# Reading mutations in a minibinder against 7,8-dihydroneopterin aldolase

The target is 7,8-dihydroneopterin aldolase from an Alphaproteobacteria bacterium.

Target sequence: MAKSLPQTGRGQVLPTRSSRKIVVRNLVLPARVGVYRHEQSTPQQVRINLELAIKNPQGPLDDEINNVVSYEDTVLSVKEVLEQGHINLVETLAEMIVDLCFVDERVEGVRVGIEKLHAIPEAESVGVEIERFRSEH

Starting binder sequence: MKVSKEKVFEAIDKFSKLFIKFLVLMMLKKIPNEEVIKAIKKGGKALLAGRRAKRNWDKLSDEEAAELYKDIKEEEKKIKKIMKKYFGQ

Predicted structure:
């Protein structure tokens, strides 16, 4: 007896497989971010956390770097976004990073956390976390 | 037709910076039309192809390197044209 998968009421098929994740944890970089005058003149330390959900490979990996999403390329892309100039909101920076990660069609989902490490003295950090999945229509 | 490693890497790096700037600007202006979406897809493929080529430079033939260089330069021109059209660069 074969067990069929349930269908959602939204006309979408429930996910039935796990995906691989590329993880970048606690990446600390100087960033020009924030709306206050002192934030615009001096970079501040931000902590970035990324998780990229990757669709399962269609064929063998063959132990080839070209067959996987590179976390080194992902970090490079983050650094290049930060080089674009001042960004007022950490939310905007997070959205930019999400969209950049989706440039690789193999990426099915992105979770980004960005925290200012020294913005509020009483807090260890403050920031935002967003999670986005690739849309179909 | 032979293109040096230095020239190809320079073109890839310049294109990467340009494309990321383009993507950031499109997000800030929220211009979701078919021309822009197509440019993002094609430019993204060029970006990833350039990064792959840098990682695997020793495996590229002279012809593959020249073709990549040509493709990167063409995508650079297309992105600059779109940016000028929508952002007046």
């Amino acid at each position: 007896m074969a067990k069929s998968l349930p269908q959602t009421g939204r006309g979408q098929v429930l996910p039935t497989r796990s995906s691989r994740k590329i993880v970048v944890r606690n990446l600390v970089l100087p960033a020009r971010v924030g709306v206050y005058r002192h934030e615009q003149s001096t970079p501040q330390q931000v902590r970035i956390n990324l998780e990229l959900a990757i669709k399962n490979p269609q064929g063998p990996l063959d132990d080839e770097i070209n067959n996987v999403v590179s976390y080194e390329d992902t970090v490079l892309s983050v650094k290049e976004v930060l080089e674009q100039g001042h960004i007022n909101l950490v939310e905007t920076l997070a959205e930019m990073i999400v969209d950049l990660c989706f440039v690789d069609e193999r990426v099915e989902g992105v979770r980004v956390g960005i925290e200012k490490l020294h913005a509020i003295p009483e807090a260890e950090s403050v920031g935002v976390e967003i999670e986005r999945f690739r849309s179909e229509h | 037709m032979k293109v040096s490693k230095e020239k190809v890497f320079e073109a890839i790096d310049k294109f990467s910076k340009l494309f990321i700037k383009f993507l950031v600007l499109m997000m800030l202006k929220k211009i979701p039309n078919e021309e822009v979406i197509k440019a993002i897809k094609k430019g993204g493929k060029a970006l990833l192809a350039g990064r792959r080529a840098k990682r695997n430079w020793d495996k590229l033939s002279d012809e593959e390197a020249a073709e990549l260089y040509k493709d990167i330069k063409e995508e650079e021109k297309k992105i600059k044209k779109i940016m000028k059209k929508y952002f007046g660069q």

Every structure and binding outcome here is computed, and none comes from a measurement.

## Leucine 28 to histidine, arginine 51 to glutamate

Problem: Should we expect mutating the binder's leucine 28 to histidine and arginine 51 to glutamate to leave binding intact, or change it?

Solution: Predicted binding changes greatly for the worse, so the starting binder remains the parent sequence, the design we build on. In the parent, Leu28 in helix 1 rests on target Met96. Arg51 in helix 2 lies against the target's Asp73, hydrogen-bonds to its Ser77 and forms a salt bridge with its Glu80. The mutant cannot be placed reliably. Those acids would plausibly repel a glutamate, but either mutation could be responsible.

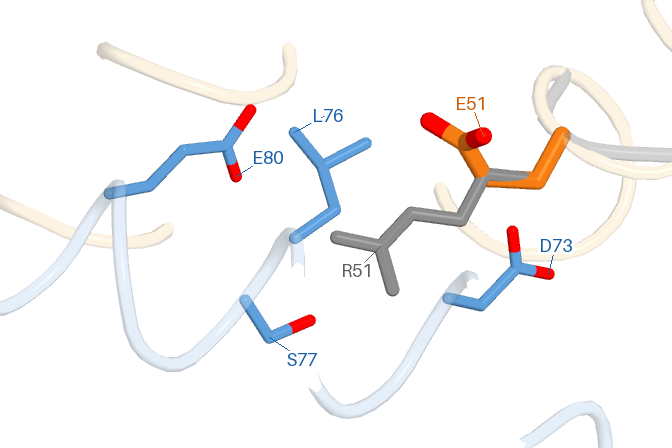
Arginine 51 to glutamate is laid onto the parent's pose, with the old side chain gray, the new one orange, and target Asp73, Leu76, Ser77 and Glu80 blue. Throughout, dashed lines are the polar contacts of just the one model drawn; some don't hold up in repeat predictions, and the text doesn't count them.

## Asparagine 56 to phenylalanine

Problem: Does the asparagine 56 to phenylalanine mutant gain or lose predicted affinity compared with the parent sequence?

Solution: Neither, so the parent stays. Asn56, in a binder loop, hydrogen-bonds to target Asn66. A phenyl ring cannot make that bond and finds no lasting contact instead, which suggests the bond contributes little here.

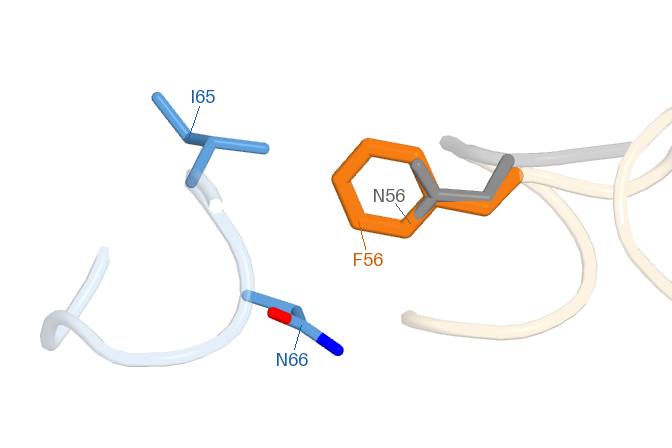
Asparagine 56 to phenylalanine is shown with target Ile65 and Asn66.

## Asparagine 56 to glutamine

Problem: Would asparagine 56 to glutamine help or hurt the modelled interaction?

Solution: Neither, really, and the mutant is set aside. Glutamine carries the same amide one carbon farther out, keeping the hydrogen bond to target Asn66 while leaning on that residue and neighboring Ile65. Binder Leu48 also reaches target Val103, yet the added contacts bring no clear benefit.

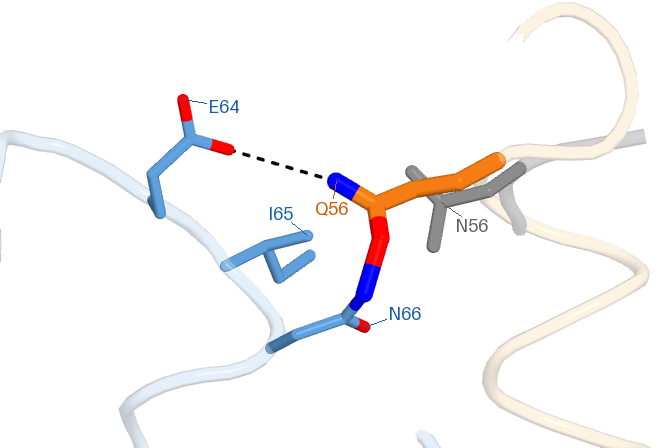
Asparagine 56 to glutamine is shown with target Glu64, Ile65 and Asn66.

## Methionine 26 to phenylalanine, aspartate 58 to lysine

Problem: Should we expect methionine 26 to phenylalanine with aspartate 58 to lysine to preserve binding, or change it?

Solution: Predicted binding is preserved, and we keep the parent. Neither position 26 in helix 1 nor loop position 58 steadily touches the target, before or after, which may be why a ring and a reversed charge are tolerated. Binder Leu48 again picks up target Val103.

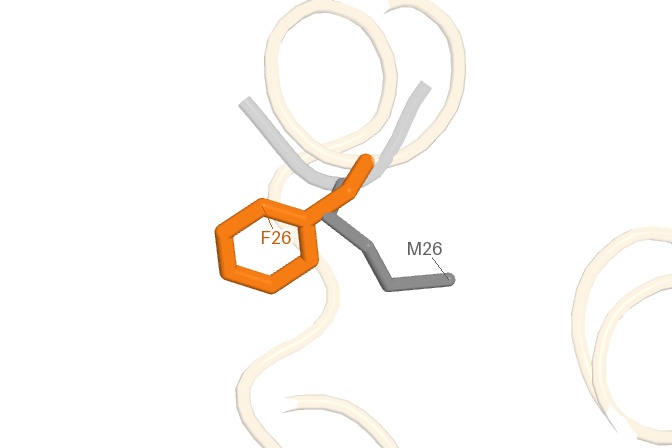
Methionine 26 to phenylalanine has no target residue close enough to draw.

## Leucine 28 to methionine

Problem: Does the leucine 28 to methionine mutant gain or lose computed affinity?

Solution: Computed affinity is conserved, and the parent stands. Binder Leu28 touches target Met96, whereas the more flexible methionine settles on no partner. That contact appears dispensable, at least when the replacement is hydrophobic.

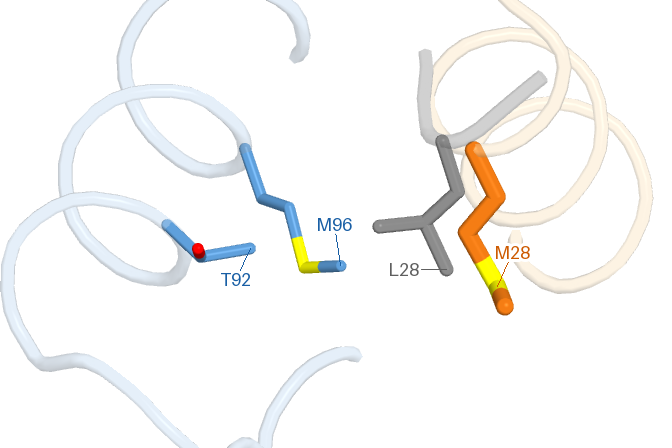
Leucine 28 to methionine is shown with target Thr92 and Met96.

## Arginine 52 to valine, arginine 55 to asparagine

Problem: Would arginine 52 to valine with arginine 55 to asparagine help or hurt?

Solution: The pair hurts predicted binding and is dropped. In the parent's helix 2, Arg52 lies against target Asn66, and Arg55 forms a salt bridge with target Asp73. Both replacements are shorter and uncharged, and the mutant's placement is uncertain. Losing positive charge opposite an acidic surface is a reasonable explanation, although we cannot separate the two mutations.

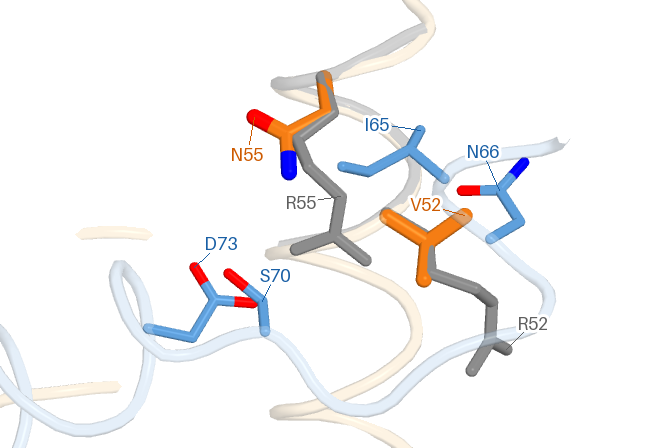
Arginine 52 to valine and arginine 55 to asparagine are laid onto the parent's pose beside target Ile65, Asn66, Ser70 and Asp73.

## Lysine 17 to aspartate, leucine 48 to valine

Problem: Should we expect lysine 17 to aspartate with leucine 48 to valine to leave binding intact, or alter it?

Solution: Modelled binding stays intact, and the parent is retained. Lys17 in helix 1 only grazes target Glu83 and Gln84, so probably little is lost when aspartate makes no steady contact. In helix 2, Val48 keeps leucine's contact with target Asp104 and adds neighboring Val103. Binder Asn56 also settles against target Asn66.

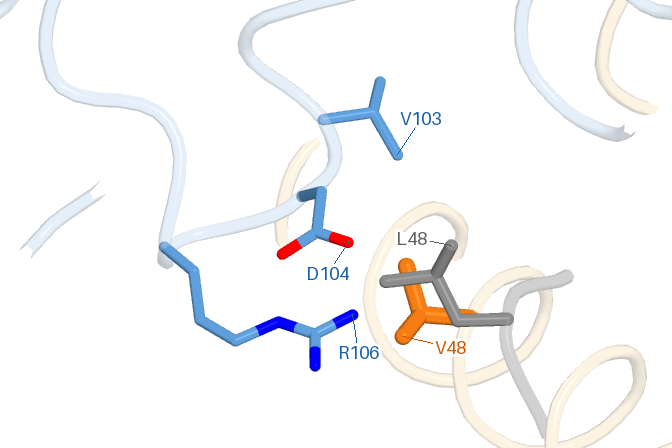
Leucine 48 to valine is shown with target Val103, Asp104 and Arg106.

## Asparagine 56 to valine

Problem: Does the asparagine 56 to valine mutant gain or lose predicted affinity?

Solution: Neither, and we stay with the parent. Valine's nonpolar side chain gives up the hydrogen bond to target Asn66 and forms nothing stable in its place. As with phenylalanine, the binder seems to manage without it.

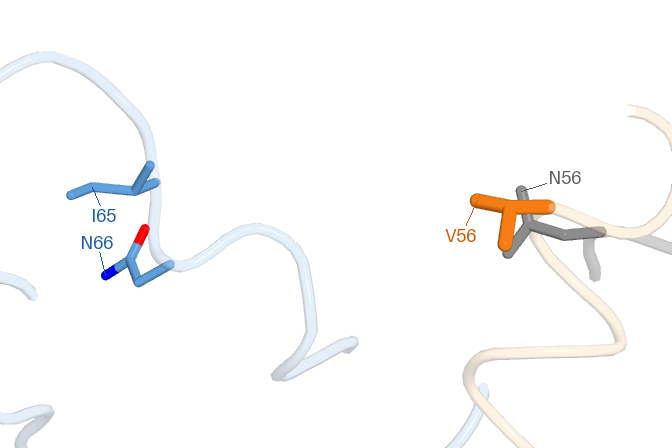
Asparagine 56 to valine is shown with target Ile65 and Asn66.

## Leucine 48 to lysine

Problem: Would leucine 48 to lysine help or hurt the computed interaction?

Solution: It makes little difference and is not kept. Where leucine simply touches target Asp104, lysine forms a salt bridge. Meanwhile, binder Leu23 gains target Val103, and binder Ile20 loses target Leu100. Pairing charges means stripping some water from them, a cost that may offset their attraction.

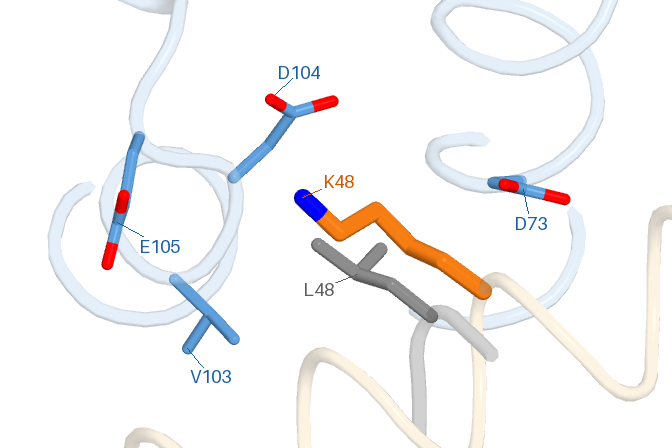
Leucine 48 to lysine is shown with target Asp73, Val103, Asp104 and Glu105.

## Leucine 47 to glutamate

Problem: Should we expect leucine 47 to glutamate to leave binding intact, or change it?

Solution: Predicted binding holds, and the parent remains. Neither side chain at this helix 2 position steadily engages the target, but contacts shift along helix 1. Target Glu80 loses its hydrogen bond from binder Ser16 and meets binder Lys17, while binder Ile20 trades the target's Gln84 and Leu100 for Ser77. The interface apparently tolerates some rearrangement.

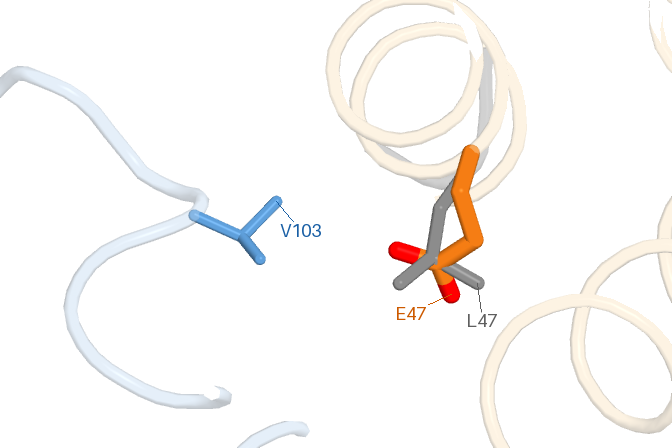
Leucine 47 to glutamate is shown with target Val103.

## Leucine 23 to phenylalanine

Problem: Does the leucine 23 to phenylalanine mutant gain or lose predicted affinity?

Solution: It gains a great deal of predicted affinity and becomes the parent sequence. Leu23, in helix 1, contacts target Leu100. Phe23 keeps that contact and extends to Met96 and Asp99 on the same face of the target helix.

Target Met96 and Leu100 offer a hydrophobic surface, which a broad, rigid ring probably covers more fully than leucine can. Because this mutation comes alone, we can credit it with the gain.

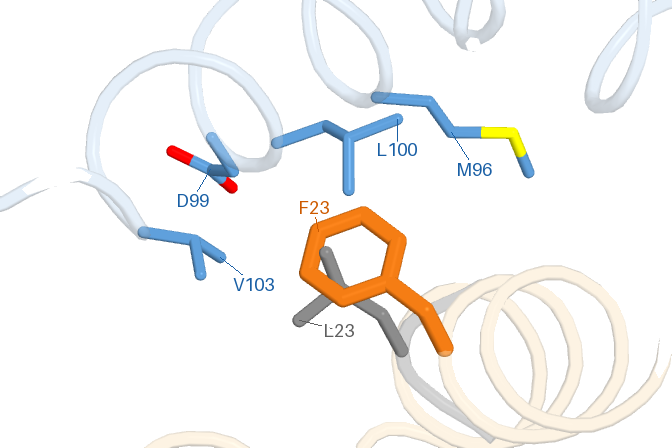
Leucine 23 to phenylalanine is shown with target Met96, Asp99, Leu100 and Val103.

## Leucine 48 to phenylalanine

Problem: Would leucine 48 to phenylalanine help or hurt the modelled interaction?

Solution: Neither, really, so the Phe23 parent stays. The ring retains leucine's contact with target Asp104 and adds target Val103. With valine, lysine and phenylalanine all tolerated, position 48 seems to have little preference for size or chemistry.

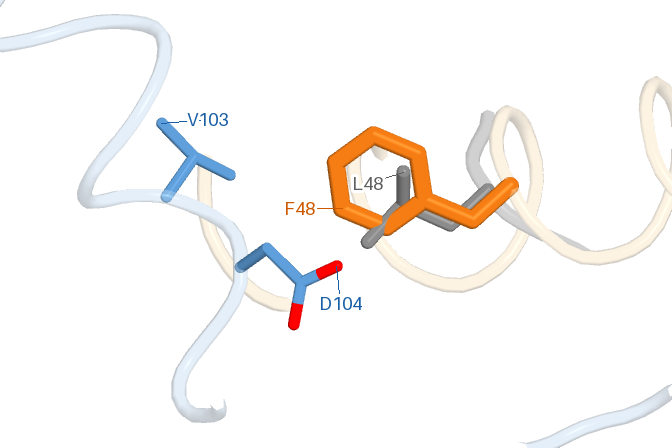
Leucine 48 to phenylalanine is shown with target Val103 and Asp104.

## Lysine 21 to arginine

Problem: Should we expect lysine 21 to arginine to preserve binding, or change it?

Solution: Computed binding is preserved, and lysine stays. Both side chains at this helix 1 position are long and positive, and both merely brush target Gln84. Arginine's additional hydrogen-bond donors apparently find no use there.

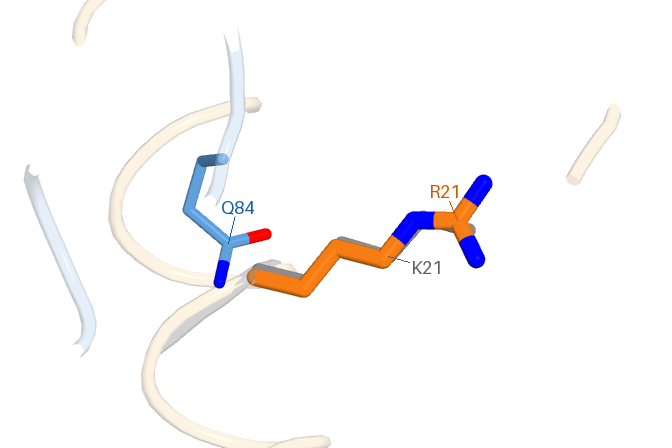
Lysine 21 to arginine is shown with target Gln84.

## Lysine 42 to glutamate

Problem: Does the lysine 42 to glutamate mutant gain or lose modelled affinity?

Solution: Neither, and the parent carries on. Position 42 in helix 2 has no regular target partner with either charge. Elsewhere, binder Arg55 adds a salt bridge to target Glu72, without evident advantage.

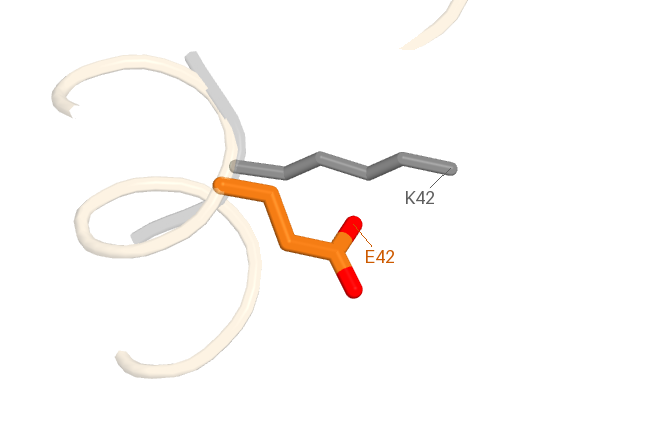
Lysine 42 to glutamate has no target residue close enough to draw.

## Arginine 52 to glutamine, asparagine 56 to glutamine

Problem: Would arginine 52 to glutamine with asparagine 56 to glutamine help or hurt?

Solution: The pair helps predicted binding, and both mutations join Phe23 in the parent sequence. Binder Arg52 rests on target Asn66 but also sits near the like charge of target Arg106. Neutral Gln52 only skims the target's Asn66, Asn67 and Val68. Binder Asn56, in the Phe23 parent, hardly reaches target Ile65 and Asn66, whereas the longer Gln56 lies against Asn66 and hydrogen-bonds to it.

Relief of repulsion and a better hold on this target loop may both contribute. Gln56 alone makes no clear difference in the starting binder, which hints at a role for Gln52, but the parent differs, so the credit stays with the pair.

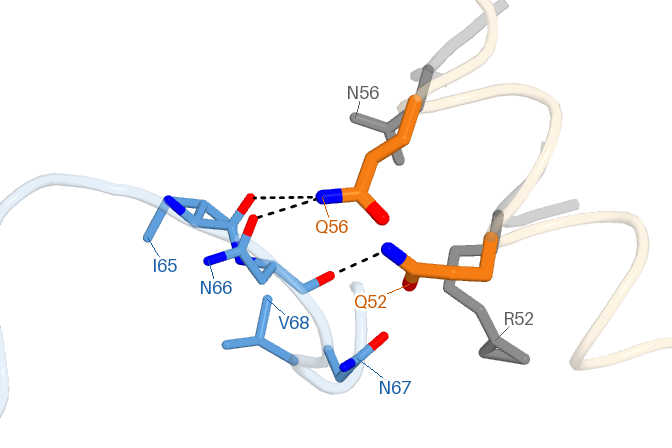
Arginine 52 to glutamine and asparagine 56 to glutamine are shown with target Ile65, Asn66, Asn67 and Val68.

## Aspartate 13 to serine, leucine 48 to valine

Problem: Should we expect aspartate 13 to serine with leucine 48 to valine to leave binding intact, or change it?

Solution: Predicted binding is intact, and neither mutation is kept. Position 13 in helix 1 has no steady partner either way, and Val48 touches target Asp104 as leucine does. Binder Phe19 and Ile20 gain target Val103 and Ser77, respectively. Binder Phe23 loses target Met96, and binder Arg51 loses its salt bridge to target Glu80. These shifts may roughly cancel.

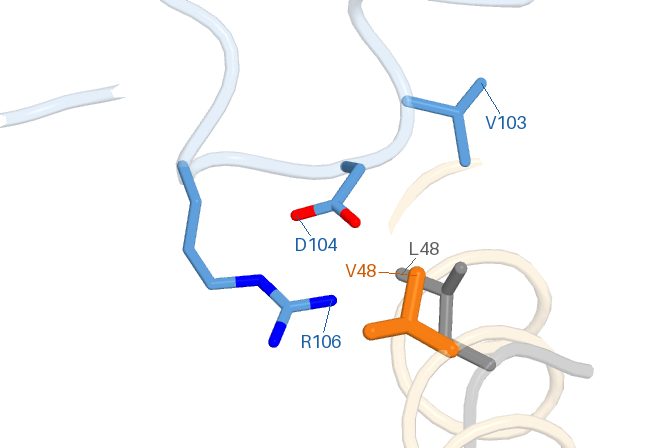
Leucine 48 to valine is shown with target Val103, Asp104 and Arg106.

## Leucine 18 to aspartate

Problem: Does the leucine 18 to aspartate mutant gain or lose computed affinity?

Solution: It loses computed affinity and is discarded. The contacts do not explain this, since neither residue steadily touches the target. Aspartate is charged and a poor helix former, so it may unsettle helix 1 or the binder's own packing.

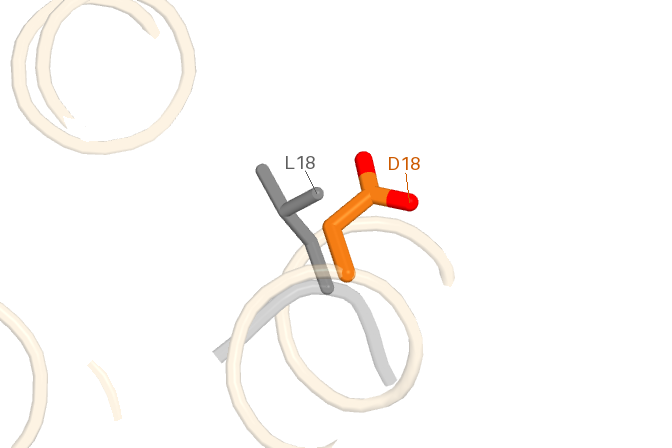
Leucine 18 to aspartate has no target residue close enough to draw.

## Glutamate 63 to lysine

Problem: Would glutamate 63 to lysine help or hurt the predicted interaction?

Solution: Neither, really, and the parent is unchanged. Position 63 in helix 3 makes no lasting target contact with either side chain, which probably explains why its charge matters so little.

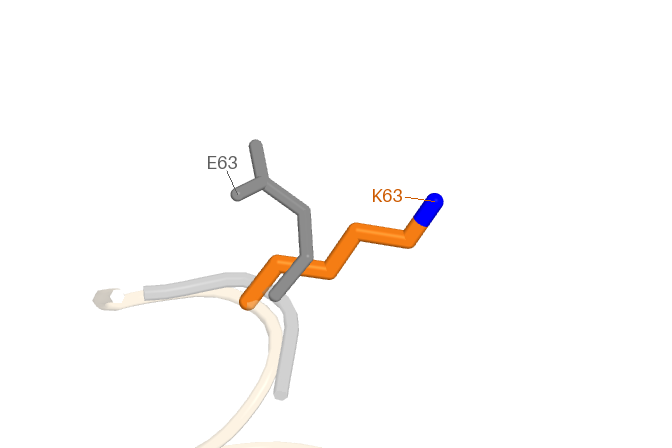
Glutamate 63 to lysine has no target residue close enough to draw.

## What this target wants from a binder

The best design carries leucine 23 to phenylalanine, arginine 52 to glutamine and asparagine 56 to glutamine. Its interface is confidently modelled, and its predicted binding is far better than the starting binder's.

Final binder sequence: MKVSKEKVFEAIDKFSKLFIKFFVLMMLKKIPNEEVIKAIKKGGKALLAGRQAKRQWDKLSDEEAAELYKDIKEEEKKIKKIMKKYFGQ

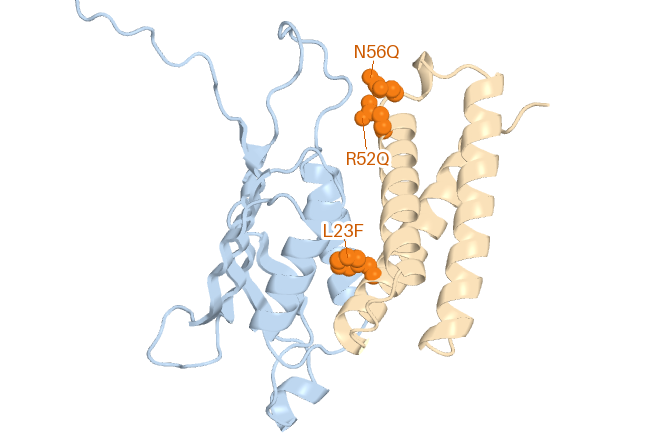
The whole final complex shows the target in pale blue, the binder in pale orange and the mutated side chains as orange spheres.

The predictions favor a hydrophobic face on binder helix 1, with phenylalanine at position 23 giving the largest gain. Ile20, Phe23, Val24, Met27 and Leu28 together cover the target's Val81, Met96 and Leu100. Alongside them, binder Ser16 hydrogen-bonds to target Glu80, and binder Lys21 meets target Gln84.

On helix 2, they favor keeping positive Arg51 and Arg55 opposite target Asp73 and Glu80, although the evidence comes from double mutants. Near target Asn66, they favor neutral, polar glutamines at binder positions 52 and 56 together. Position 48 accepts varied side chains, and extra contacts there bring no clear gain.

The predictions disfavor the paired mutations that remove Arg51 or Arg55, especially the one that places glutamate opposite the target's acids. They also disfavor aspartate in place of binder Leu18, a reminder that a residue can matter without steadily touching the target.